# Interface edits in a nanobody designed against a Streptococcus phage-related protein

Target, a phage-related protein from Streptococcus (possibly a single domain): MHTIYFYKDKHGNQPVLDYMKELASLNSKDSRIKLNKLNDYIELLSQQGTRAGEPYIKHLEAEIWELRPLRDRILFVAWIDGSFVLLHHFVKKTQKTPRREIEKAKRELQDLKERGLKDEE

Starting nanobody (VHH): EVQLVESGGGLVQAGGSLRLSCAASGFTVSDYYMYWYRQAPGKQRVVVASINAGGSTTYSNSVKGRFTISRDNAKNTVYLQMNSLKPEDTAVYYCARSAITEVKLEYHWGQGTQVTVSS

Predicted starting complex, target first:
């Protein structure tokens, strides 16, 4: 079993968690379906790690992986002690993950390496 | 305070049945993912079955068709019906809840209940 962390940037934003909170606050069937699928895939990552494989999880390049719930994509990296860090989400508009999203994930990983995981309190 | 208390474990002959119960307090079981895990001697703790907030269930391949996870929302209790038990089902069985905090996906565990299947 793998610990799943949520990236927090230097401004305090948590892209994945904030998106999930936004979906939870909406009152539509679409937002409920999206949130349920996000939860299912995050649980799958926790249970199986990257061994879950396609179509659920795809390696992109270098350290960057993606979860693929419906049309949402969550970029993530492996971290210490067999853990994972969820970096940010985007909505799929093309078959290929846009270069800008991969480069953003690399910047988020670099920030994570420099600052570590931030504890609240 | 989140608490999970398992019961219903014991000694049973191969081919027999047991029903495990997980009584939950401090939260509503239908709002969360609930799990049964097991840990055989010298092995890692592994998932056996899950039930999500919407009531959808999953099972490991080793128990599919023999075990059934269910819940009773009025009693705030999760069950594992175990049929056609085999000696390889011998393990400590754990009830678990997962929840997302501001930092991580966090698991809460019960203390476990021993199931022993004799040949």
């Amino acid at each position: 079993m793998h610990t799943i962390y949520f990236y927090k940037d230097k401004h305090g934003n948590q892209p994945v968690l904030d998106y999930m909170k936004e979906l939870a606050s909406l009152n539509s069937k679409d937002s409920r379906i999206k949130l349920n699928k996000l939860n299912d895939y995050i649980e799958l990552l926790s249970q199986q790690g990257t061994r879950a494989g396609e179509p659920y999880i795809k390696h992109l390049e270098a350290e960057i992986w993606e979860l693929r719930p419906l049309r949402d994509r969550i970029l993530f990296v492996a971290w210490i002690d067999g853990s994972f860090v969820l970096l940010h989400h985007f909505v799929k508009k093309t078959q290929k993950t846009p270069r800008r999203e991969i480069e953003k994930a690399k910047r988020e990983l670099q920030d994570l390496k420099e600052r570590g995981l931030k504890d609240e309190e | 305070e989140v608490q999970l208390v398992e019961s219903g474990g014991g000694l049973v002959q191969a081919g027999g049945s047991l029903r495990l119960s997980c009584a939950a307090s401090g939260f509503t079981v239908s709002d969360y993912y609930m799990y049964w895990y097991r840990q055989a001697p010298g092995k890692q703790r592994v998932v056996v079955a899950s039930i999500n907030a919407g009531g959808s269930t999953t099972y490991s391949n080793s128990v599919k068709g023999r075990f059934t996870i269910s819940r009773d929302n009025a009693k705030n209790t999760v069950y594992l019906q175990m049929n056609s038990l085999k000696p390889e089902d011998t393990a400590v069985y754990y009830c678990a809840r997962s929840a997302i905090t501001e930092v991580k996906l966090e698991y809460h565990w019960g203390q476990g209940t021993q199931v022993t299947v004799s040949s």

The site comprised a helical face of the target (N39, D40, E43, S46), a strand (I4, Y5, F6) and the N-terminal M1, with further contacts at Q14, M20 and K21. The binder's CDR3 paired with the strand through backbone hydrogen bonds, while CDR1 met the helical face. Numbering is sequential along each chain and follows no antibody scheme.

All structures were predictions, and each edit's effect was calculated at the modelled interface rather than measured. Each variant was made from and compared with the baseline, the best design up to that point.

## 1. Y107W

Binder Y107, in CDR3, rested against target M1 and hydrogen-bonded to E43 and S46. With tryptophan in its place, predicted affinity fell sharply. The variant could not be placed reliably on the target. Loss of the tyrosine's hydrogen bonds may have mattered in this background, and the starting design remained the baseline.

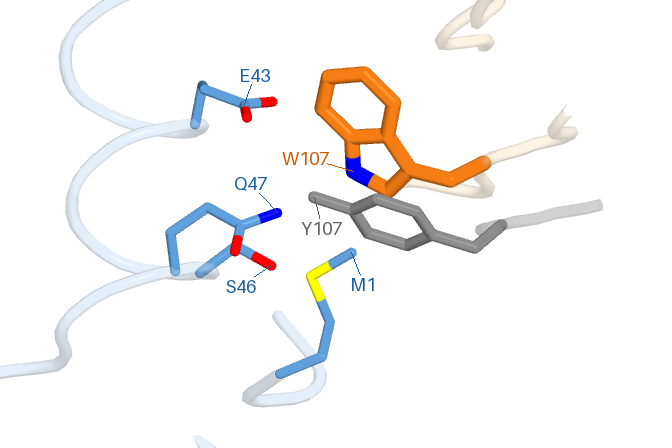
Y107W is shown with the old side chain in gray, the new one in orange, and target M1, E43, S46 and Q47 in blue. Throughout, dashed lines are the polar contacts of just the one model drawn; a bond that most other predictions lack is treated as absent in the text.

## 2. L105I and Y107T

Two CDR3 residues changed together: L105, which shared a backbone hydrogen bond with target I4 and touched I4 and E43, and Y107, which contacted M1, E43 and S46. The calculation strongly disfavored the pair. No dependable complex emerged, and the effects of the two β-branched replacements could not be separated.

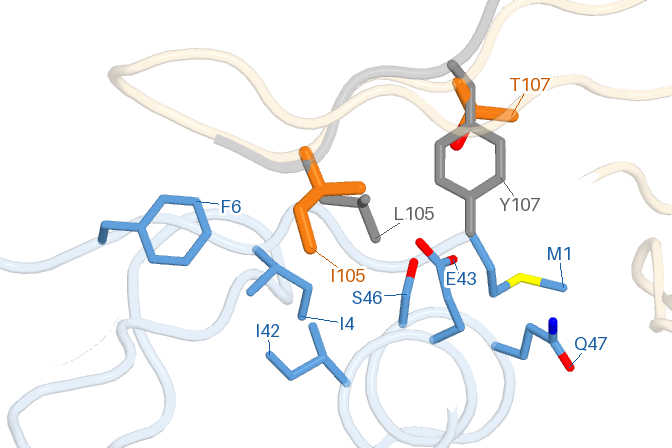
L105I and Y107T are shown near target M1, I4, E43 and S46.

## 3. Y35R and L105D

Arginine replaced CDR1 residue Y35, which packed against and hydrogen-bonded to target E43, and aspartate replaced L105 beside target I4 and E43. This variant was predicted to bind far worse. Its placement was uncertain. A carboxylate between a hydrophobic residue and an acid seems unfavorable, but either edit could have been responsible.

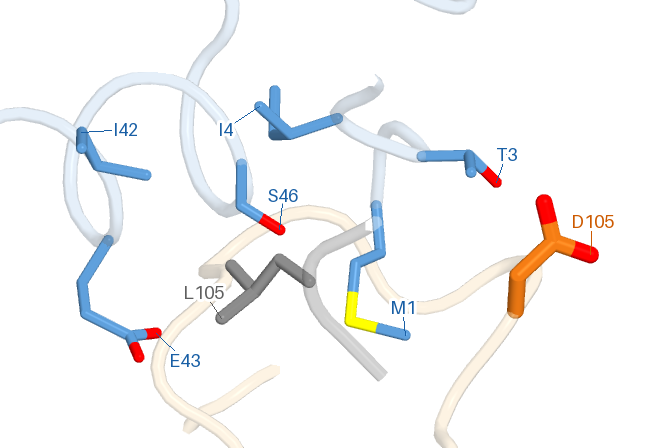
L105D is shown near target I4, I42 and E43, with the variant overlaid on the earlier design's pose.

## 4. Y33R

Binder Y33, in CDR1, lay against target N39, D40 and E43 and hydrogen-bonded to both the side chain and backbone of D40. Predicted affinity rose with arginine, and the variant became the baseline. R33 formed a salt bridge with D40, suggesting that a positive charge suits this acidic patch. Elsewhere, binder S98 gained packing against target E43, while binder Y107 lost its hydrogen bonds to E43 and S46.

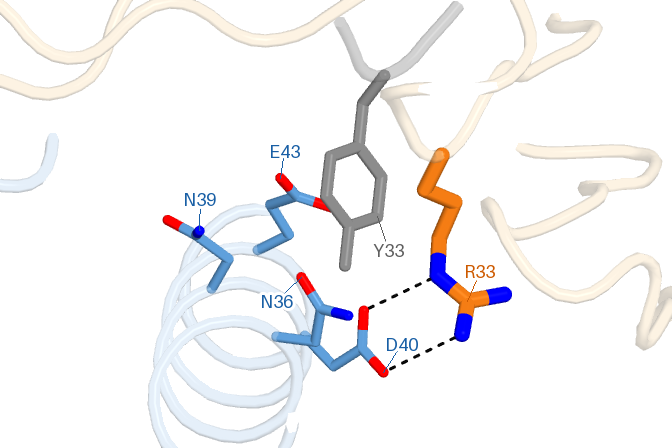
Y33R is shown beside target N36, N39, D40 and E43.

## 5. I100Y and V103W

In the baseline's CDR3, I100 touched target F6, while V103 touched Y5 and paired with the backbone of F6. The doubly aromatic variant underperformed in silico. Both positions kept their contacts; Y100 also reached target M20 and hydrogen-bonded to N39, and W103 reached D119 and E120. Binder Y107 regained its bond to target E43, but binder Y35 and S98 lost packing against Q47 and E43, respectively. Those losses may have outweighed the additions.

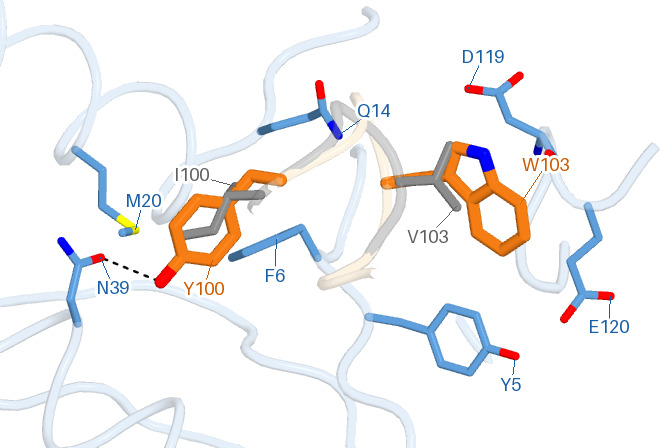
I100Y and V103W are shown with target Y5, F6, M20, N39, D119 and E120.

## 6. K104V

Binder K104 lay against target Y5, between the two CDR3 residues that paired with the target strand. Valine lowered predicted affinity greatly. No reliable binding mode was found; possibly the short, branched side chain could not reproduce lysine's extended contact with the ring.

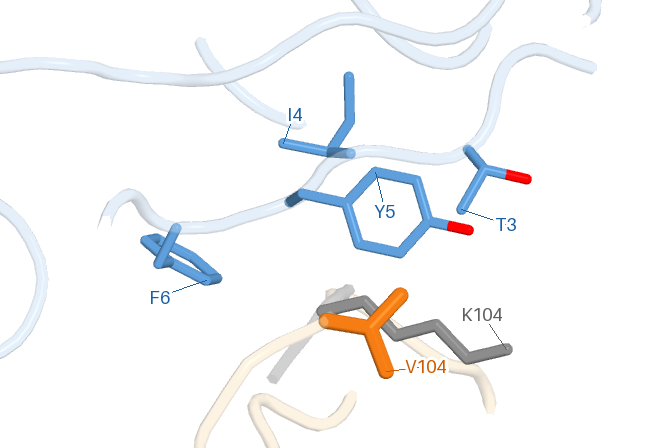
K104V is shown along target T3, I4, Y5 and F6.

## 7. L105F

Besides its backbone bond to target I4, binder L105 now packed among I4, I42 and E43. Phenylalanine was heavily disfavored by the calculation. The complex was too uncertain to assign contacts, but the result suggests that this spot requires a particular shape as well as hydrophobicity.

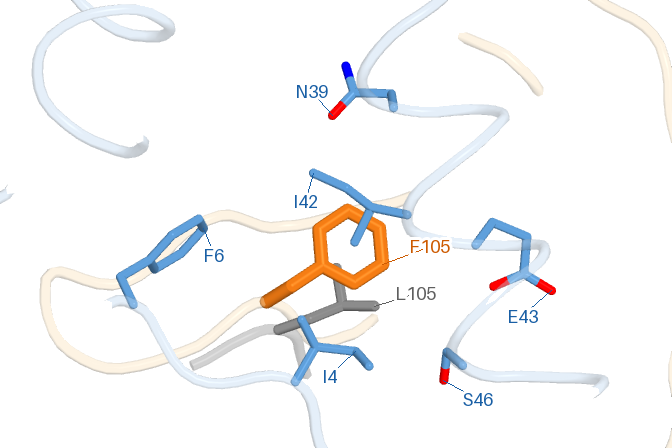
L105F is shown among target I4, F6, I42 and E43.

## 8. Y107M

Methionine replaced binder Y107, whose only steady partner in this baseline was target M1. The variant was predicted to bind much worse and had no well-defined position on the target. A flexible, nonpolar chain may be a poor substitute for a rigid ring bearing a polar group.

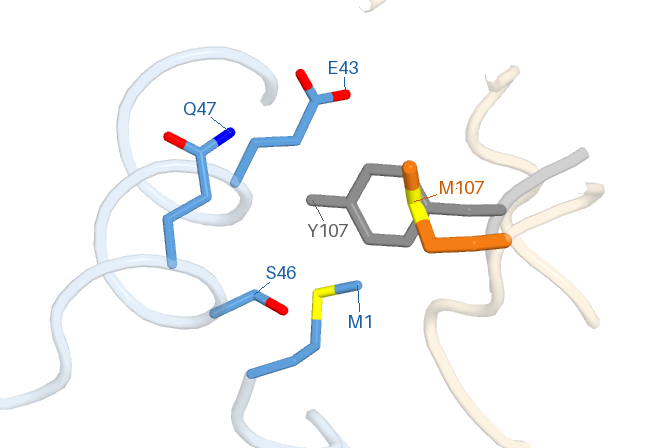
Y107M is shown near target M1, E43, S46 and Q47.

## 9. R33S and Y107K

These edits replaced binder R33, salt-bridged to target D40, and Y107, resting on target M1. Predicted affinity fell steeply. S33 made no persistent contact, whereas K107 retained M1 and formed a salt bridge with E43. Binder Y35 lost its hydrogen bond and packing with target Q47, and binder S98 lost packing with E43. The new charge pair apparently did not offset the combined losses.

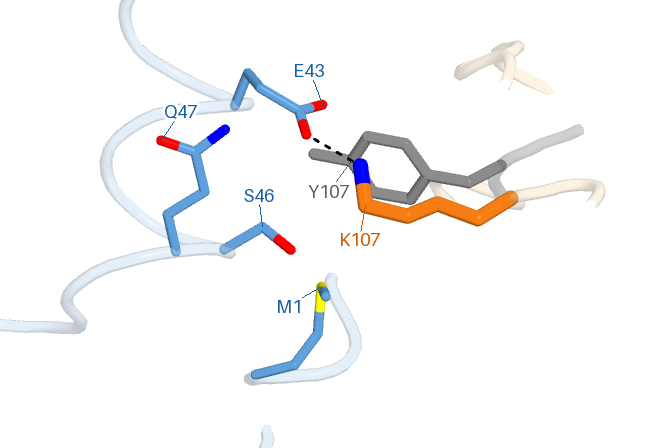
Y107K, from the double edit, is shown with target M1, E43, S46 and Q47.

## 10. E102N and L105Y

CDR3 residue E102 made a salt bridge with target K21 and a backbone hydrogen bond to Q14, while binder L105 sat against I4, I42 and E43. Changing both produced a variant that underperformed badly in silico, without a trustworthy pose. Crowding by a ring at 105 would be consistent with L105F, although neither edit was tested alone.

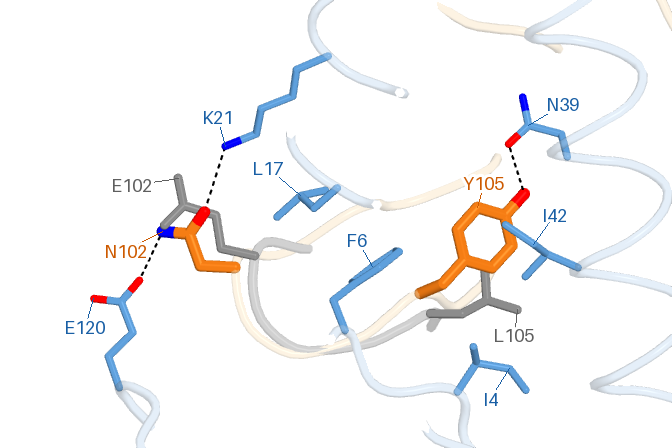
E102N and L105Y are shown with target I4, F6, K21 and I42.

## 11. Y107K

Lysine again replaced binder Y107 beside target M1, this time with R33 retained. The calculation disfavored it by a wide margin. K107 touched M1 and formed the salt bridge with E43, while binder Y35 and S98 again lost packing against target Q47 and E43. This edit alone thus sufficed for a large loss, perhaps by disturbing its neighbors on the helix.

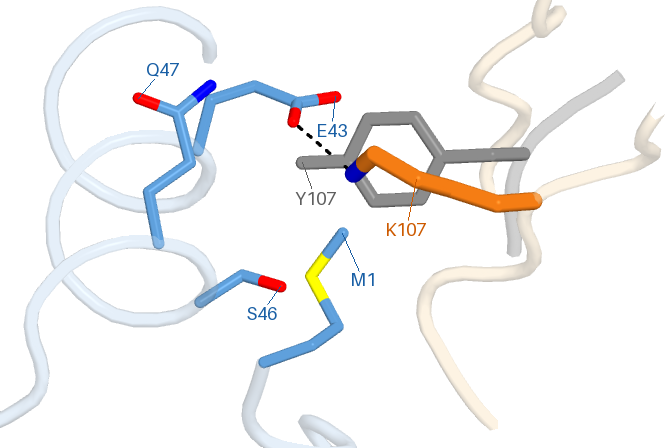
The single edit Y107K is shown near target M1, E43, S46 and Q47.

## 12. S98R

Binder S98, early in CDR3, hydrogen-bonded to and packed against target E43. Introducing arginine brought a large fall in predicted affinity. No convincing arrangement was obtained. Despite its complementary charge, arginine was probably too large for the space serine occupied.

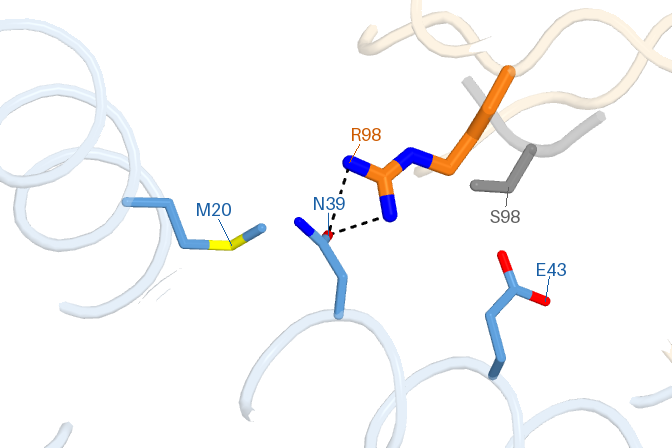
S98R is shown beside target M20, N39 and E43.

## 13. Y107F

This edit removed only the hydroxyl of binder Y107, which leaned on target M1. The variant was predicted to bind far worse. F107 still touched M1, and binder R33 gained packing against target E43, but binder Y35 and S98 lost theirs against Q47 and E43. The hydroxyl had no steady hydrogen bond in this baseline, so the contacts do not readily explain the size of the loss.

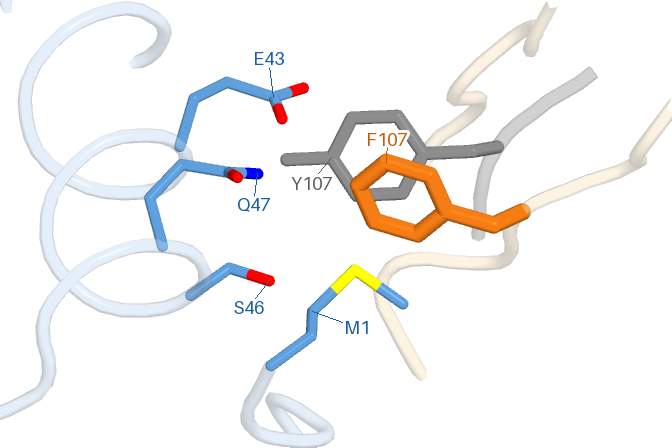
Y107F is shown with target M1, E43, S46 and Q47.

## 14. K104W

Tryptophan replaced binder K104 where it met target Y5. Predicted affinity dropped markedly, and the binding geometry could not be established. Since valine had also been disfavored, lysine's charge or flexibility may matter more here than added hydrophobic surface.

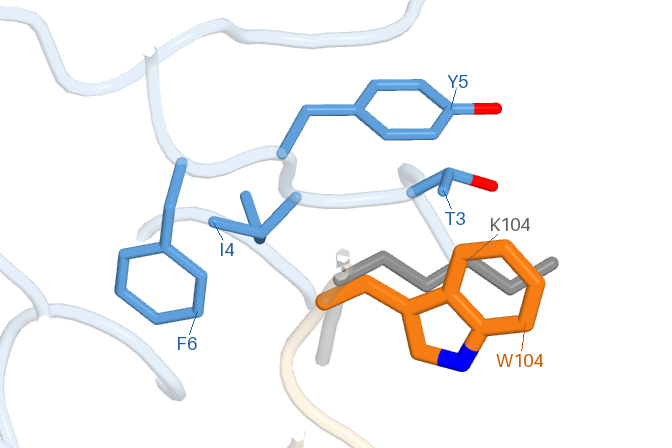
K104W is shown alongside target T3, I4, Y5 and F6.

## 15. G54E and E102P

Binder G54, in CDR2, had no lasting target contact; E102 paired with target K21 and bonded through its backbone to Q14. The variant outperformed the baseline in silico, and both edits were carried forward. E54 made no steady contact either, while P102 kept the Q14 bond and gave up the salt bridge. Contacts do not account for the gain. Proline may have stiffened CDR3 favorably, but neither edit can be credited alone.

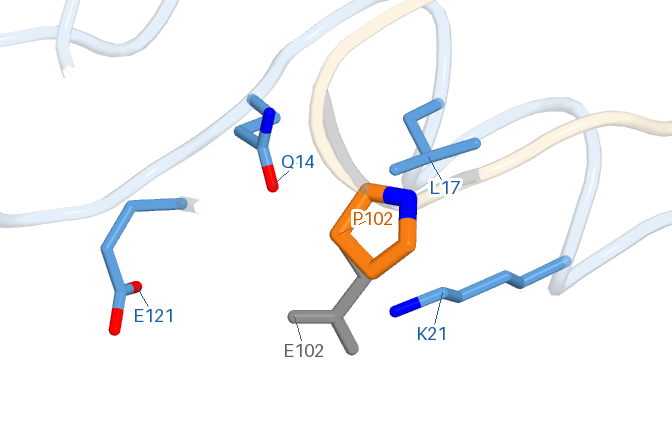
E102P is shown near target Q14, L17, K21 and E121.

## 16. Y35R

Binder Y35 packed against and hydrogen-bonded to both E43 and Q47 of the target. Arginine was strongly disfavored by the calculation, leaving no credible model of the complex. A positive charge near E43 presumably could not replace the fit of the ring and its hydroxyl.

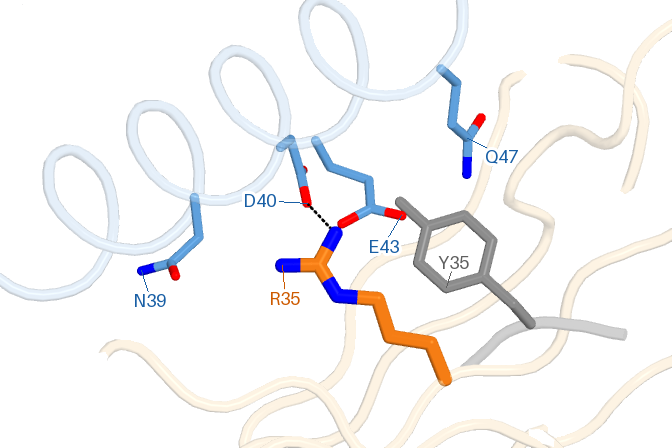
Y35R is shown beside target N39, D40, E43 and Q47.

## 17. Y107W

Tryptophan was tried again at binder position 107, where tyrosine touched only target M1, now with Y33R, G54E and E102P present. Predicted affinity rose, and the edit was kept. W107 packed against target M1, E43, S46 and Q47 and hydrogen-bonded to S46, so the larger ring probably helped by spanning the N-terminus and the helix. The contrast with variant 1 suggests a dependence on the intervening edits, although which of them mattered was not resolved.

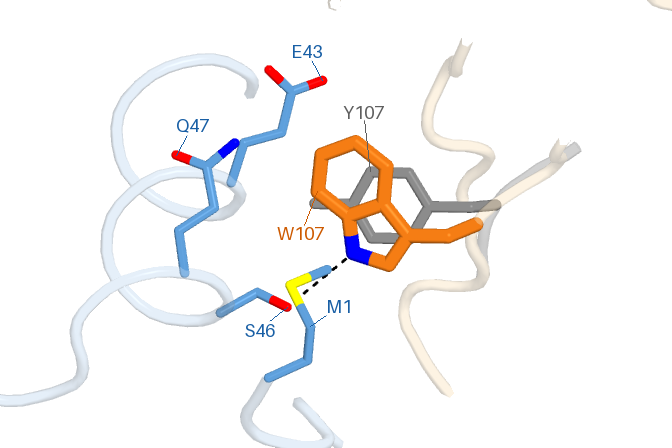
Y107W is shown in the later background with target M1, E43, S46 and Q47.

## The resulting design and the target's preferences

The best design carried Y33R, G54E, E102P and Y107W and was predicted to bind far better than the starting nanobody, with a confidently modelled interface.

Final sequence: EVQLVESGGGLVQAGGSLRLSCAASGFTVSDYRMYWYRQAPGKQRVVVASINAEGSTTYSNSVKGRFTISRDNAKNTVYLQMNSLKPEDTAVYYCARSAITPVKLEWHWGQGTQVTVSS

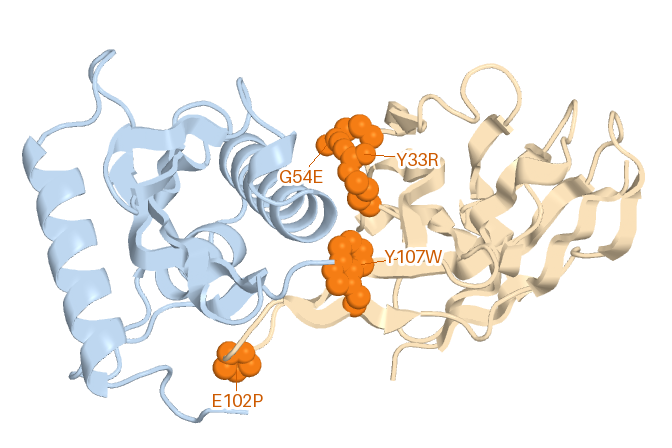
The whole final complex is shown with the target in pale blue, the binder in pale orange and side chains that differ from the start as orange spheres.

The predictions favored a binder whose CDR3 pairs with the target strand, with the backbones of V103 and L105 bonded to target F6 and I4. They preferred leucine at binder position 105 to phenylalanine, and lysine at 104 to valine or tryptophan. Binder I100 covered target F6 and M20, while framework Y37 and W109 met target M1.

Against the acidic helical face, the calculation favored arginine at binder position 33 opposite target D40, tyrosine at 35 bridging E43 and Q47, and a small, polar serine at 98 beside E43. Position 107 appeared to need an aromatic ring able to donate a hydrogen bond, with tryptophan preferred only in the later background. Binder E54 and P102 were favored as a pair, even without the salt bridge to target K21.

The predictions argued against adding positive charge at binder positions 35, 98 or 107 merely because target E43 is close, and against enlarging 100 and 103 together. New contacts tended not to pay when existing packing against target E43 and Q47 was lost.